Design review of a minibinder against rubrerythrin

The target was rubrerythrin from Rhodobacterales, possibly a single domain of it.

Target sequence: MSQPDQTYLAKLLLYYEEEIEGEAYFEGLARRFPDPAQHKRLMLLAQVERHAAAGVAPLVAQYALSPRSVESLTASGHEQARRAPGTWAGLLDEMNRTYPAYLAAFEALEAMGPEADQPRLRFLTGHEVAALEYLALENTGDAQSYAPLERYLASAPVLA

Starting binder sequence: FDFDFDDDDDDDDDERFARFVARVKAAAAGASPERARIIAQFLGNGKYSRETVLRLIKRILASR

A model of the two together, with the target as the first chain:
């Protein structure tokens, strides 16, 4: 017997799909940026997207939601990567401009979700916080700017 | 942290935000140097709304 609001379930599914798409997006970008430090950061961002998706996948299964195919989402992510800015500075400018609004979207999803889902929803929001922490350090030219991404990758939902 | 911005008072919203910044800097003094730099960046970034900065810093400080 499902109790959650249909708007919540639709957004949960959409955001789950967008994490799969996002992994492909950052992998596609990494192929366009051969500088080893830039490539590393983009691959870590891809892994962060995958890690976040894995953290909420049990909710998608629990509610019997039907994601679009991985093949379709991957193709979409790769296509978006081809259209992204071709310079590191341009890419960072786009991310700094757009990512703060994504935090608000994940927080709104938390507000819709039942209490039982909150550990996994907070874990999902956490990946956006980690990305914003990364950008803050990257904006200063910090050689270890990727550290928040690695910290997120070492974390898991706090379930019990 | 209980950060409650109430807008039914006079024109001292800048002073209220300044007090929030002071409390955050004090809390950040006990945090890692990395977190302190991250928090400083968000406090100095003019592109983020005050509400966004508040929410983000609260999450950073709450994660231990």
């Amino acid at each position: 017997m499902s109790q959650p609001d249909q708007t919540y379930l639709a957004k949960l599914l959409l955001y789950y799909e967008e994490e799969i798409e996002g992994e492909a997006y950052f992998e596609g970008l990494a192929r366009r940026f051969p500088d080893p430090a830039q490539h590393k950061r983009l691959m870590l961002l891809a892994q962060v997207e995958r890690h976040a998706a894995a953290g909420v996948a049990p909710l998608v299964a629990q509610y019997a939601l039907s994601p679009r195919s991985v093949e379709s989402l991957t193709a979409s992510g790769h296509e978006q990567a081809r259209r992204a800015p071709g310079t590191w500075a341009g890419l960072l400018d786009e991310m700094n401009r757009t990512y703060p609004a994504y935090l608000a979207a994940f927080e709104a999803l938390e507000a819709m979700g039942p209490e039982a889902d909150q550990p996994r929803l907070r874990f999902l929001t956490g990946h956006e916080v980690a990305a914003l922490e990364y950008l803050a350090l990257e904006n200063t030219g910090d050689a270890q700017s990727y550290a928040p991404l690695e910290r997120y990758l070492a974390s898991a939902p706090v379930l019990a | 942290f209980d950060f409650d911005f109430d807008d039914d008072d006079d024109d001292d919203d800048d002073e209220r935000f300044a007090r929030f910044v002071a409390r955050v800097k004090a809390a950040a003094a006990g945090a890692s140097p990395e977190r302190a730099r991250i928090i400083a960046q968000f406090l100095g970034n003019g592109k983020y709304s005050r509400e966004t900065v508040l929410r983000l810093i609260k999450r950073i400080l709450a994660s231990r």

All structures and binding outcomes here were predicted by computation, and none was checked by experiment.

Variant 1. The replacement Q41A was made in the binder's second helix, where the glutamine had rested against target A136. The Q41A variant showed improved predicted binding over the starting design and became the incumbent. The alanine touched both A136 and L137, and binder N45 gained a hydrogen bond to target N139. A small side chain probably let the helices settle together more closely.

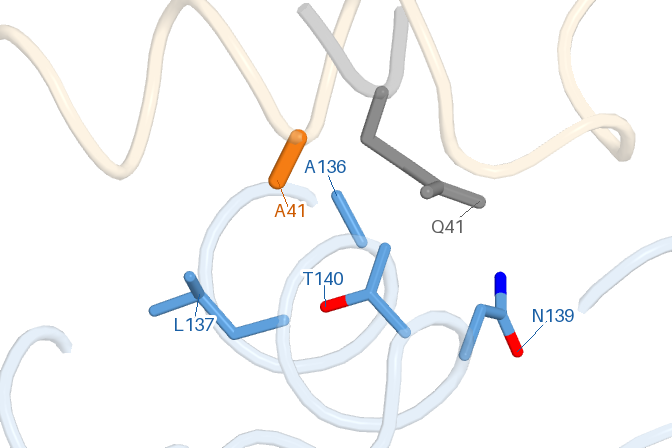
Q41A beside target A136, L137, N139 and T140, with the old side chain in gray, the new one in orange and target residues in blue. In every panel, a dashed line is a polar contact in that particular model; a bond that most other predictions lack is treated as absent in the text.

Variant 2. E34Q and N45T were made together. Binder E34, in the second helix, had formed a salt bridge with target R151, and N45, in the following loop, had touched A136 and hydrogen-bonded to N139. For this pair, predicted binding was much lower than the incumbent's. Q34 only grazed A147 and R151, and T45 scarcely reached N139. Losing these polar links may have loosened the interface, though neither replacement was tested alone.

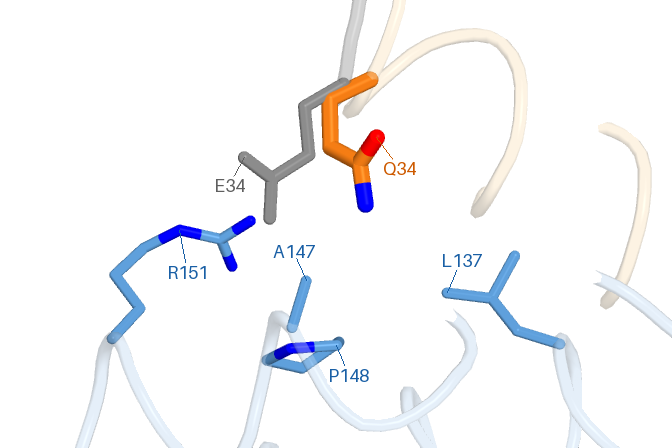
E34Q with target L137, A147, P148 and R151.

Variant 3. Y48L was paired with R55Y. The binder's loop residue Y48 had lain against target L132 and A136, hydrogen-bonding to their backbone, while R55, in the third helix, had touched L103 and A104 and formed a salt bridge with E107. With these replacements, the binder was predicted to hold the target far less firmly. L48 touched P100 instead, and Y55 met L103, E107 and T125 but had no charge to offer. Either the shorter reach of leucine or the missing salt bridge could have been responsible.

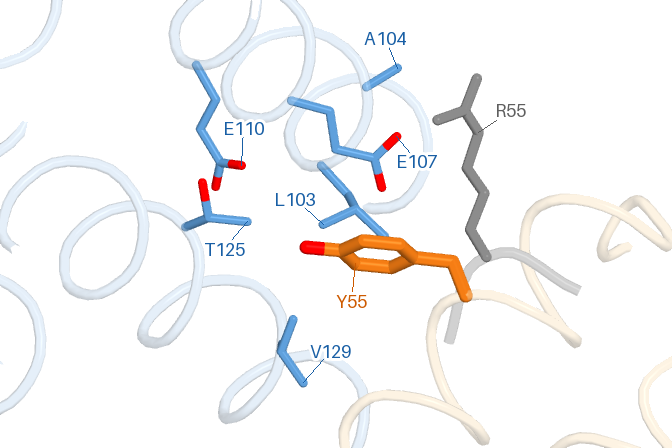
R55Y with target L103, A104, E107, E110, T125 and V129.

Variant 4. K47E reversed the charge of a binder loop residue that had leaned on target N96 and N139. The variant showed sharply reduced predicted binding. The glutamate still touched N96 but sat near the target's acidic D93, and binder N45 lost its hydrogen bond to N139. Repulsion between like charges probably unsettled the loop.

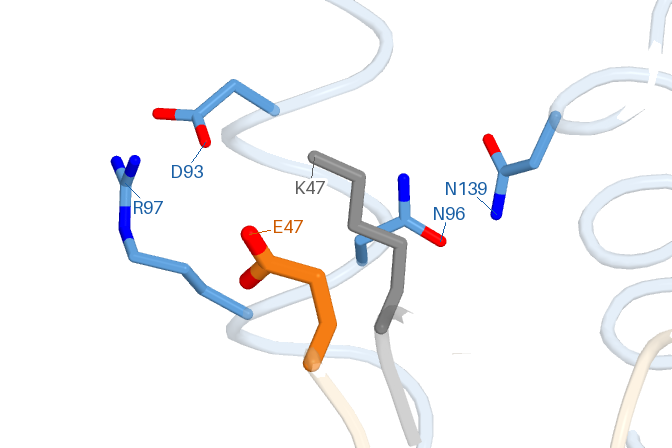
K47E with target D93, N96, R97 and N139.

Variant 5. R37K and L56Y were combined. Binder R37, in the second helix, had formed a salt bridge with target D142, and L56, in the third, had contacted L103 and L132. For this pair, predicted binding was higher, and the variant became the incumbent. K37 kept the salt bridge, while Y56 lay against V129 and E133 and hydrogen-bonded to the latter. Binder R35 also paired with E133, although E34 lost its salt bridge to R151. Tyrosine's ring and hydroxyl plausibly suited this partly nonpolar, partly acidic patch, but the gain could not be assigned to either replacement.

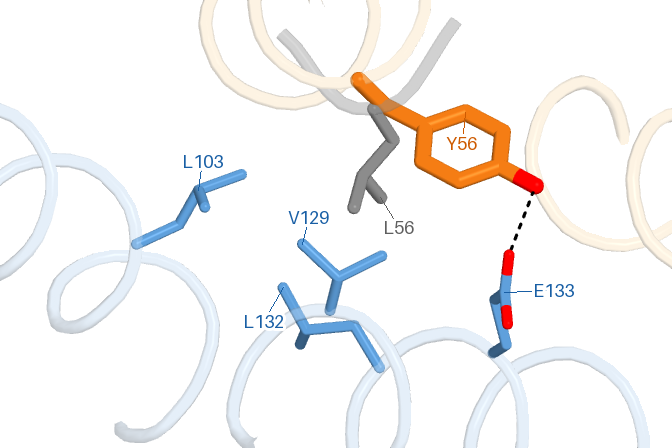
L56Y with target L103, V129, L132 and E133.

Variant 6. I38Q and F42D both fell in the binder's second helix, where I38 had touched target E133 and P148, and F42 had covered L132 and E133. With these replacements, the predicted hold on the target was far weaker, and no reliable bound arrangement emerged. There were therefore no new contacts to interpret. Making both hydrophobic side chains polar, with an acid near E133, probably undermined the middle of the interface.

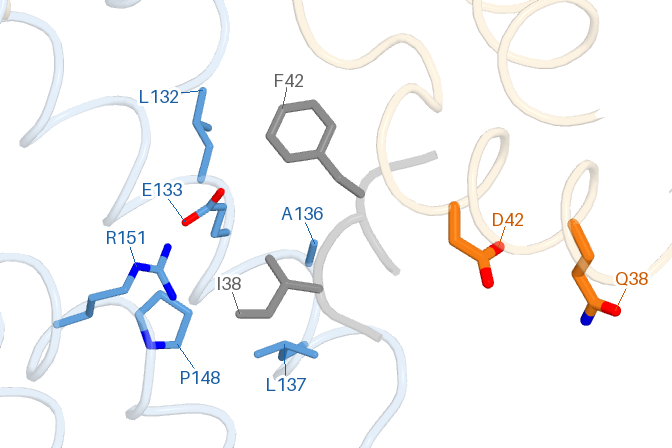
I38Q and F42D laid onto the earlier design's pose, with target L132, E133, A136, L137, P148 and R151.

Variant 7. F17Y was combined with Y48F. Binder F17, in the first helix, had made no consistent target contact; Y48 had touched target P100, L132 and A136, with hydrogen bonds to the backbone of the last two. The variant showed improved predicted binding and took over as the incumbent. Y17 also stayed clear of the target. F48 nestled against P100, L135 and A136, and binder K37 and I38 picked up L137. The hydroxyl at 48 thus appeared dispensable on this nonpolar patch, though an indirect contribution from Y17 remained possible.

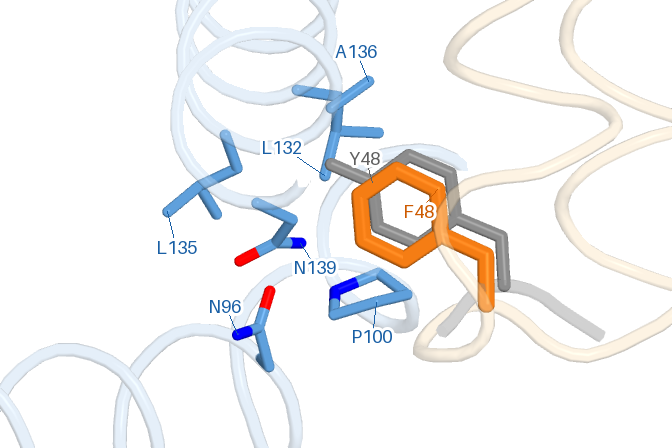
Y48F with target N96, P100, L132, L135, A136 and N139.

Variant 8. N45T was paired with R59H. Binder N45 had hydrogen-bonded to target N139, and R59, in the third helix, had touched T125 and formed salt bridges with E107 and E110. For this pair, predicted binding was lower. T45 preserved the hydrogen bond, whereas H59 touched only V129. Histidine, shorter and mostly uncharged, was probably a poor partner for the glutamates, although the threonine may have shared in the cost.

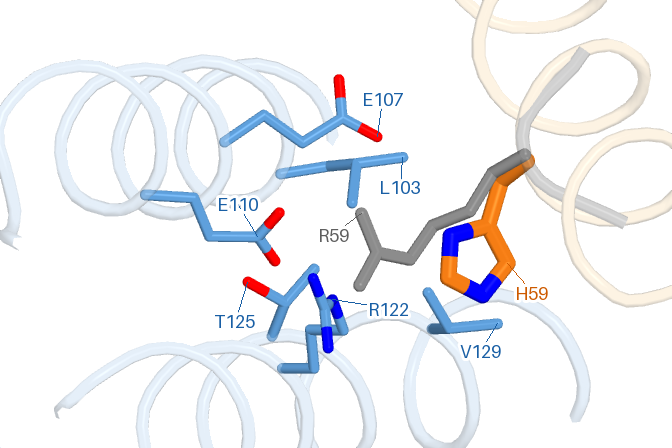
R59H with target L103, E107, E110, R122, T125 and V129.

Variant 9. A29K altered the binder's first helix and S32P the loop after it; neither original residue had been in regular contact with the target. With these replacements, the binder was predicted to hold the target much less firmly, and it could not be placed with confidence. The contacts did not explain this. Proline restricts the backbone and might have disturbed the turn into the second helix.

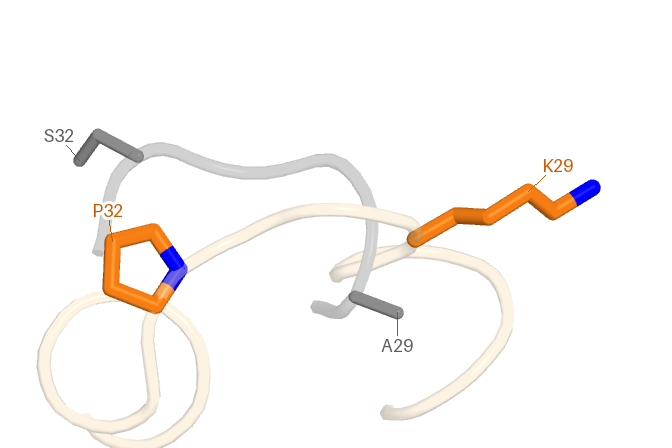
A29K and S32P laid onto the earlier design's pose, with no target residue close enough to draw.

Variant 10. K37I was made with R55K. Binder K37 had touched target L137 and formed a salt bridge with D142, while R55 had stretched across L103 and A104 and paired with E107. The variant showed greatly reduced predicted binding. The binder shifted on the target: I37 retained only L137, K55 kept its salt bridge but lost the packing, and binder F42 came away from L132 and E133. The missing charge at 37 and the slimmer side chain at 55 were both plausible causes.

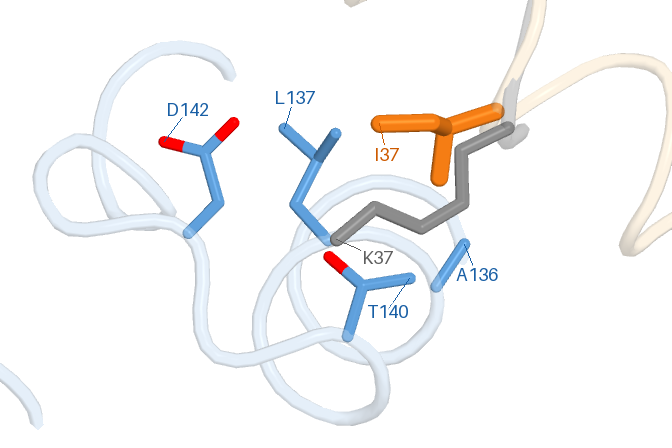
K37I with target A136, L137, T140 and D142, the old binder laid onto the new pose.

Variant 11. I57V shortened a residue of the binder's third helix that had made no lasting contact with the target. For I57V, predicted binding was essentially steady, and the incumbent was retained. The valine likewise stayed off the interface, and contacts elsewhere changed little. Removing a methyl group here apparently mattered little.

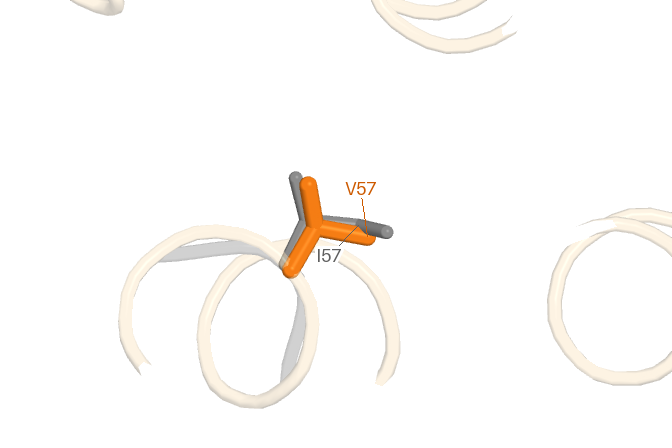
I57V, with no target residue near enough to draw.

Variant 12. F42Y added a hydroxyl to the binder ring that had sat on target L132, E133 and A136. With F42Y, the binder was predicted to hold the target less firmly. The tyrosine touched the same residues, but binder K37 and I38 lost L137. The contacts gave no clear cause; the hydroxyl may have been awkward to bury and nudged the helix.

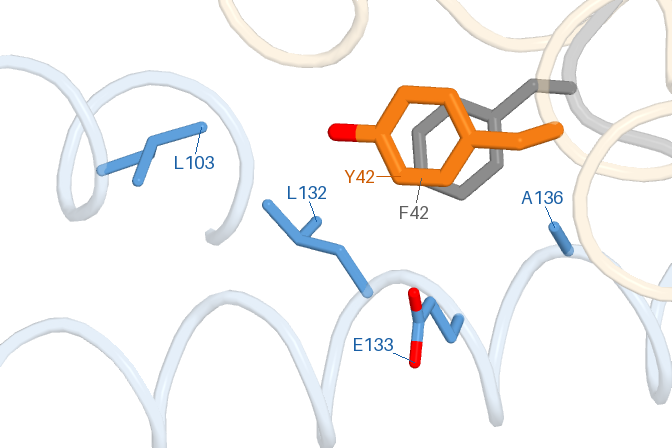
F42Y with target L103, L132, E133 and A136.

Variant 13. A41I enlarged the binder residue lying against target A136 and L137. The A41I variant showed reduced predicted binding. Isoleucine kept those neighbors and reached T140, but binder F42 lost E133 and N45 lost its hydrogen bond to N139. As with the original glutamine, extra bulk probably held the helices apart, outweighing the added contact.

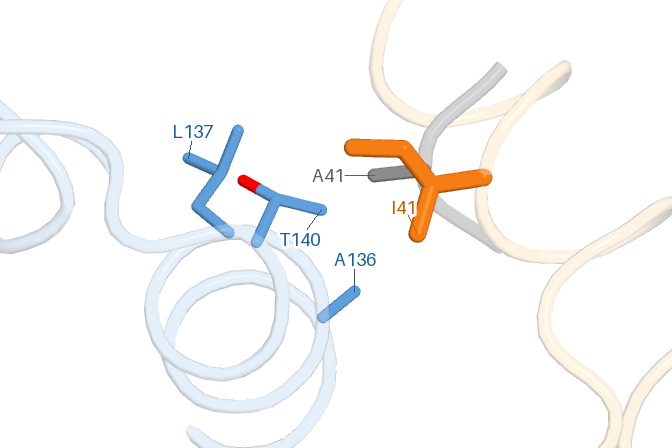
A41I with target A136, L137 and T140.

Variant 14. F42H was combined with R55T. Binder F42 had contacted target L132, E133 and A136, and R55 had contacted L103 and A104 and paired with E107. For this pair, predicted binding was lower. H42 no longer reached L132, and T55 touched only L103, leaving no salt bridge. A more polar ring and a short, neutral side chain could each have contributed.

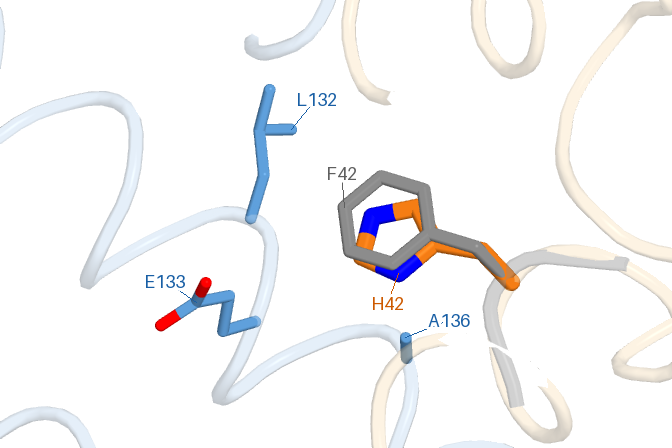
F42H with target L132, E133 and A136.

Variant 15. E34P and A41V were both made in the binder's second helix. In the incumbent, E34 had regained its salt bridge with target R151, and A41 sat against A136 and L137. With these replacements, the predicted hold was far weaker, and no dependable binding position was found. Proline removed the charge and may have strained the helix, while valine may have crowded position 41; their effects could not be separated.

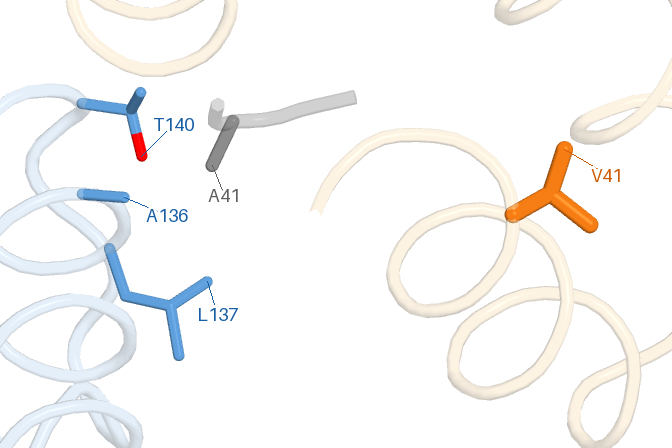
A41V laid onto the earlier design's pose, with target A136, L137 and T140.

Variant 16. F48H was paired with R59K. Binder F48 had rested on target P100, L135 and A136, and R59 had touched T125 and bridged to E107 and E110. The variant showed much reduced predicted binding. H48 kept P100 and hydrogen-bonded to the backbone of N96, but left L135 and A136. K59 paired with E107 alone. The loss probably reflected poorer nonpolar coverage, lysine's inability to span the glutamates as arginine had, or both.

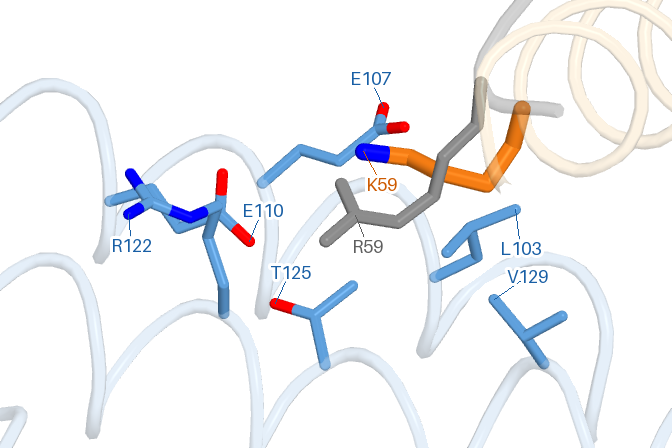
R59K with target L103, E107, E110, R122, T125 and V129.

Variant 17. A41P was made with Y56T. Binder A41 had touched target A136 and L137, while Y56 had lain on V129 and hydrogen-bonded to E133. For this pair, predicted binding was far lower. P41 added T140, but binder K37 and I38 slipped off L137, and T56 touched only L132. A mid-helix proline probably distorted the backbone, and threonine seemed too short to stand in for tyrosine.

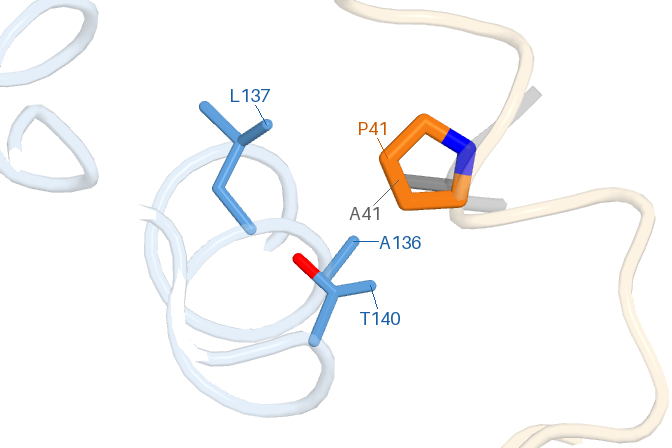
A41P with target A136, L137 and T140.

The best design overall was variant 7, carrying F17Y, R37K, Q41A, Y48F and L56Y. Its predicted binding was far better than that of the starting design, and its interface was modelled with confidence.

Final binder sequence: FDFDFDDDDDDDDDERYARFVARVKAAAAGASPERAKIIAAFLGNGKFSRETVLRYIKRILASR

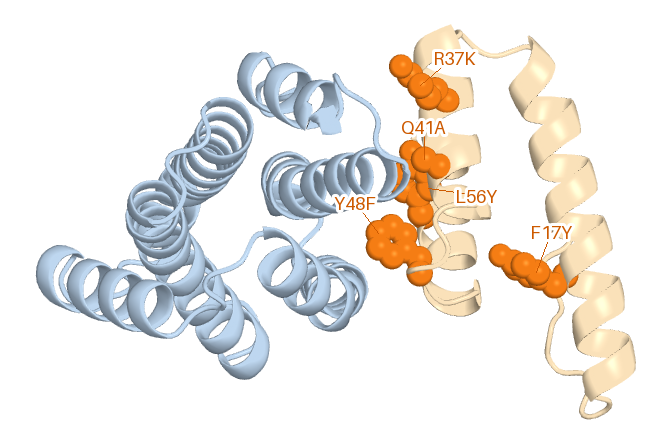
The whole final complex, with the target in pale blue, the binder in pale orange and side chains that differ from the start as orange spheres.

The predictions favored close, largely nonpolar packing along the target helix running from V129 to L137. On the binder, that meant hydrophobic I38, a small alanine at 41, phenylalanines at 42 and 48, and a tyrosine at 56 able to hydrogen-bond to target E133. Around this core they favored complementary polar groups: binder E34 facing target R151, a positive residue at 37 facing D142, N45 reaching N139, and arginines at 55 and 59 serving the acidic patch of E107 and E110. Many of these preferences came from paired replacements and were correspondingly tentative.

Single replacements gave the clearest predicted warnings, against bulk at binder position 41, a hydroxyl on the ring at 42 and an acid at 47, near target D93. Paired replacements also argued against polar substitutes for the hydrophobic core, giving up either arginine, and prolines in or just before the binder's second helix.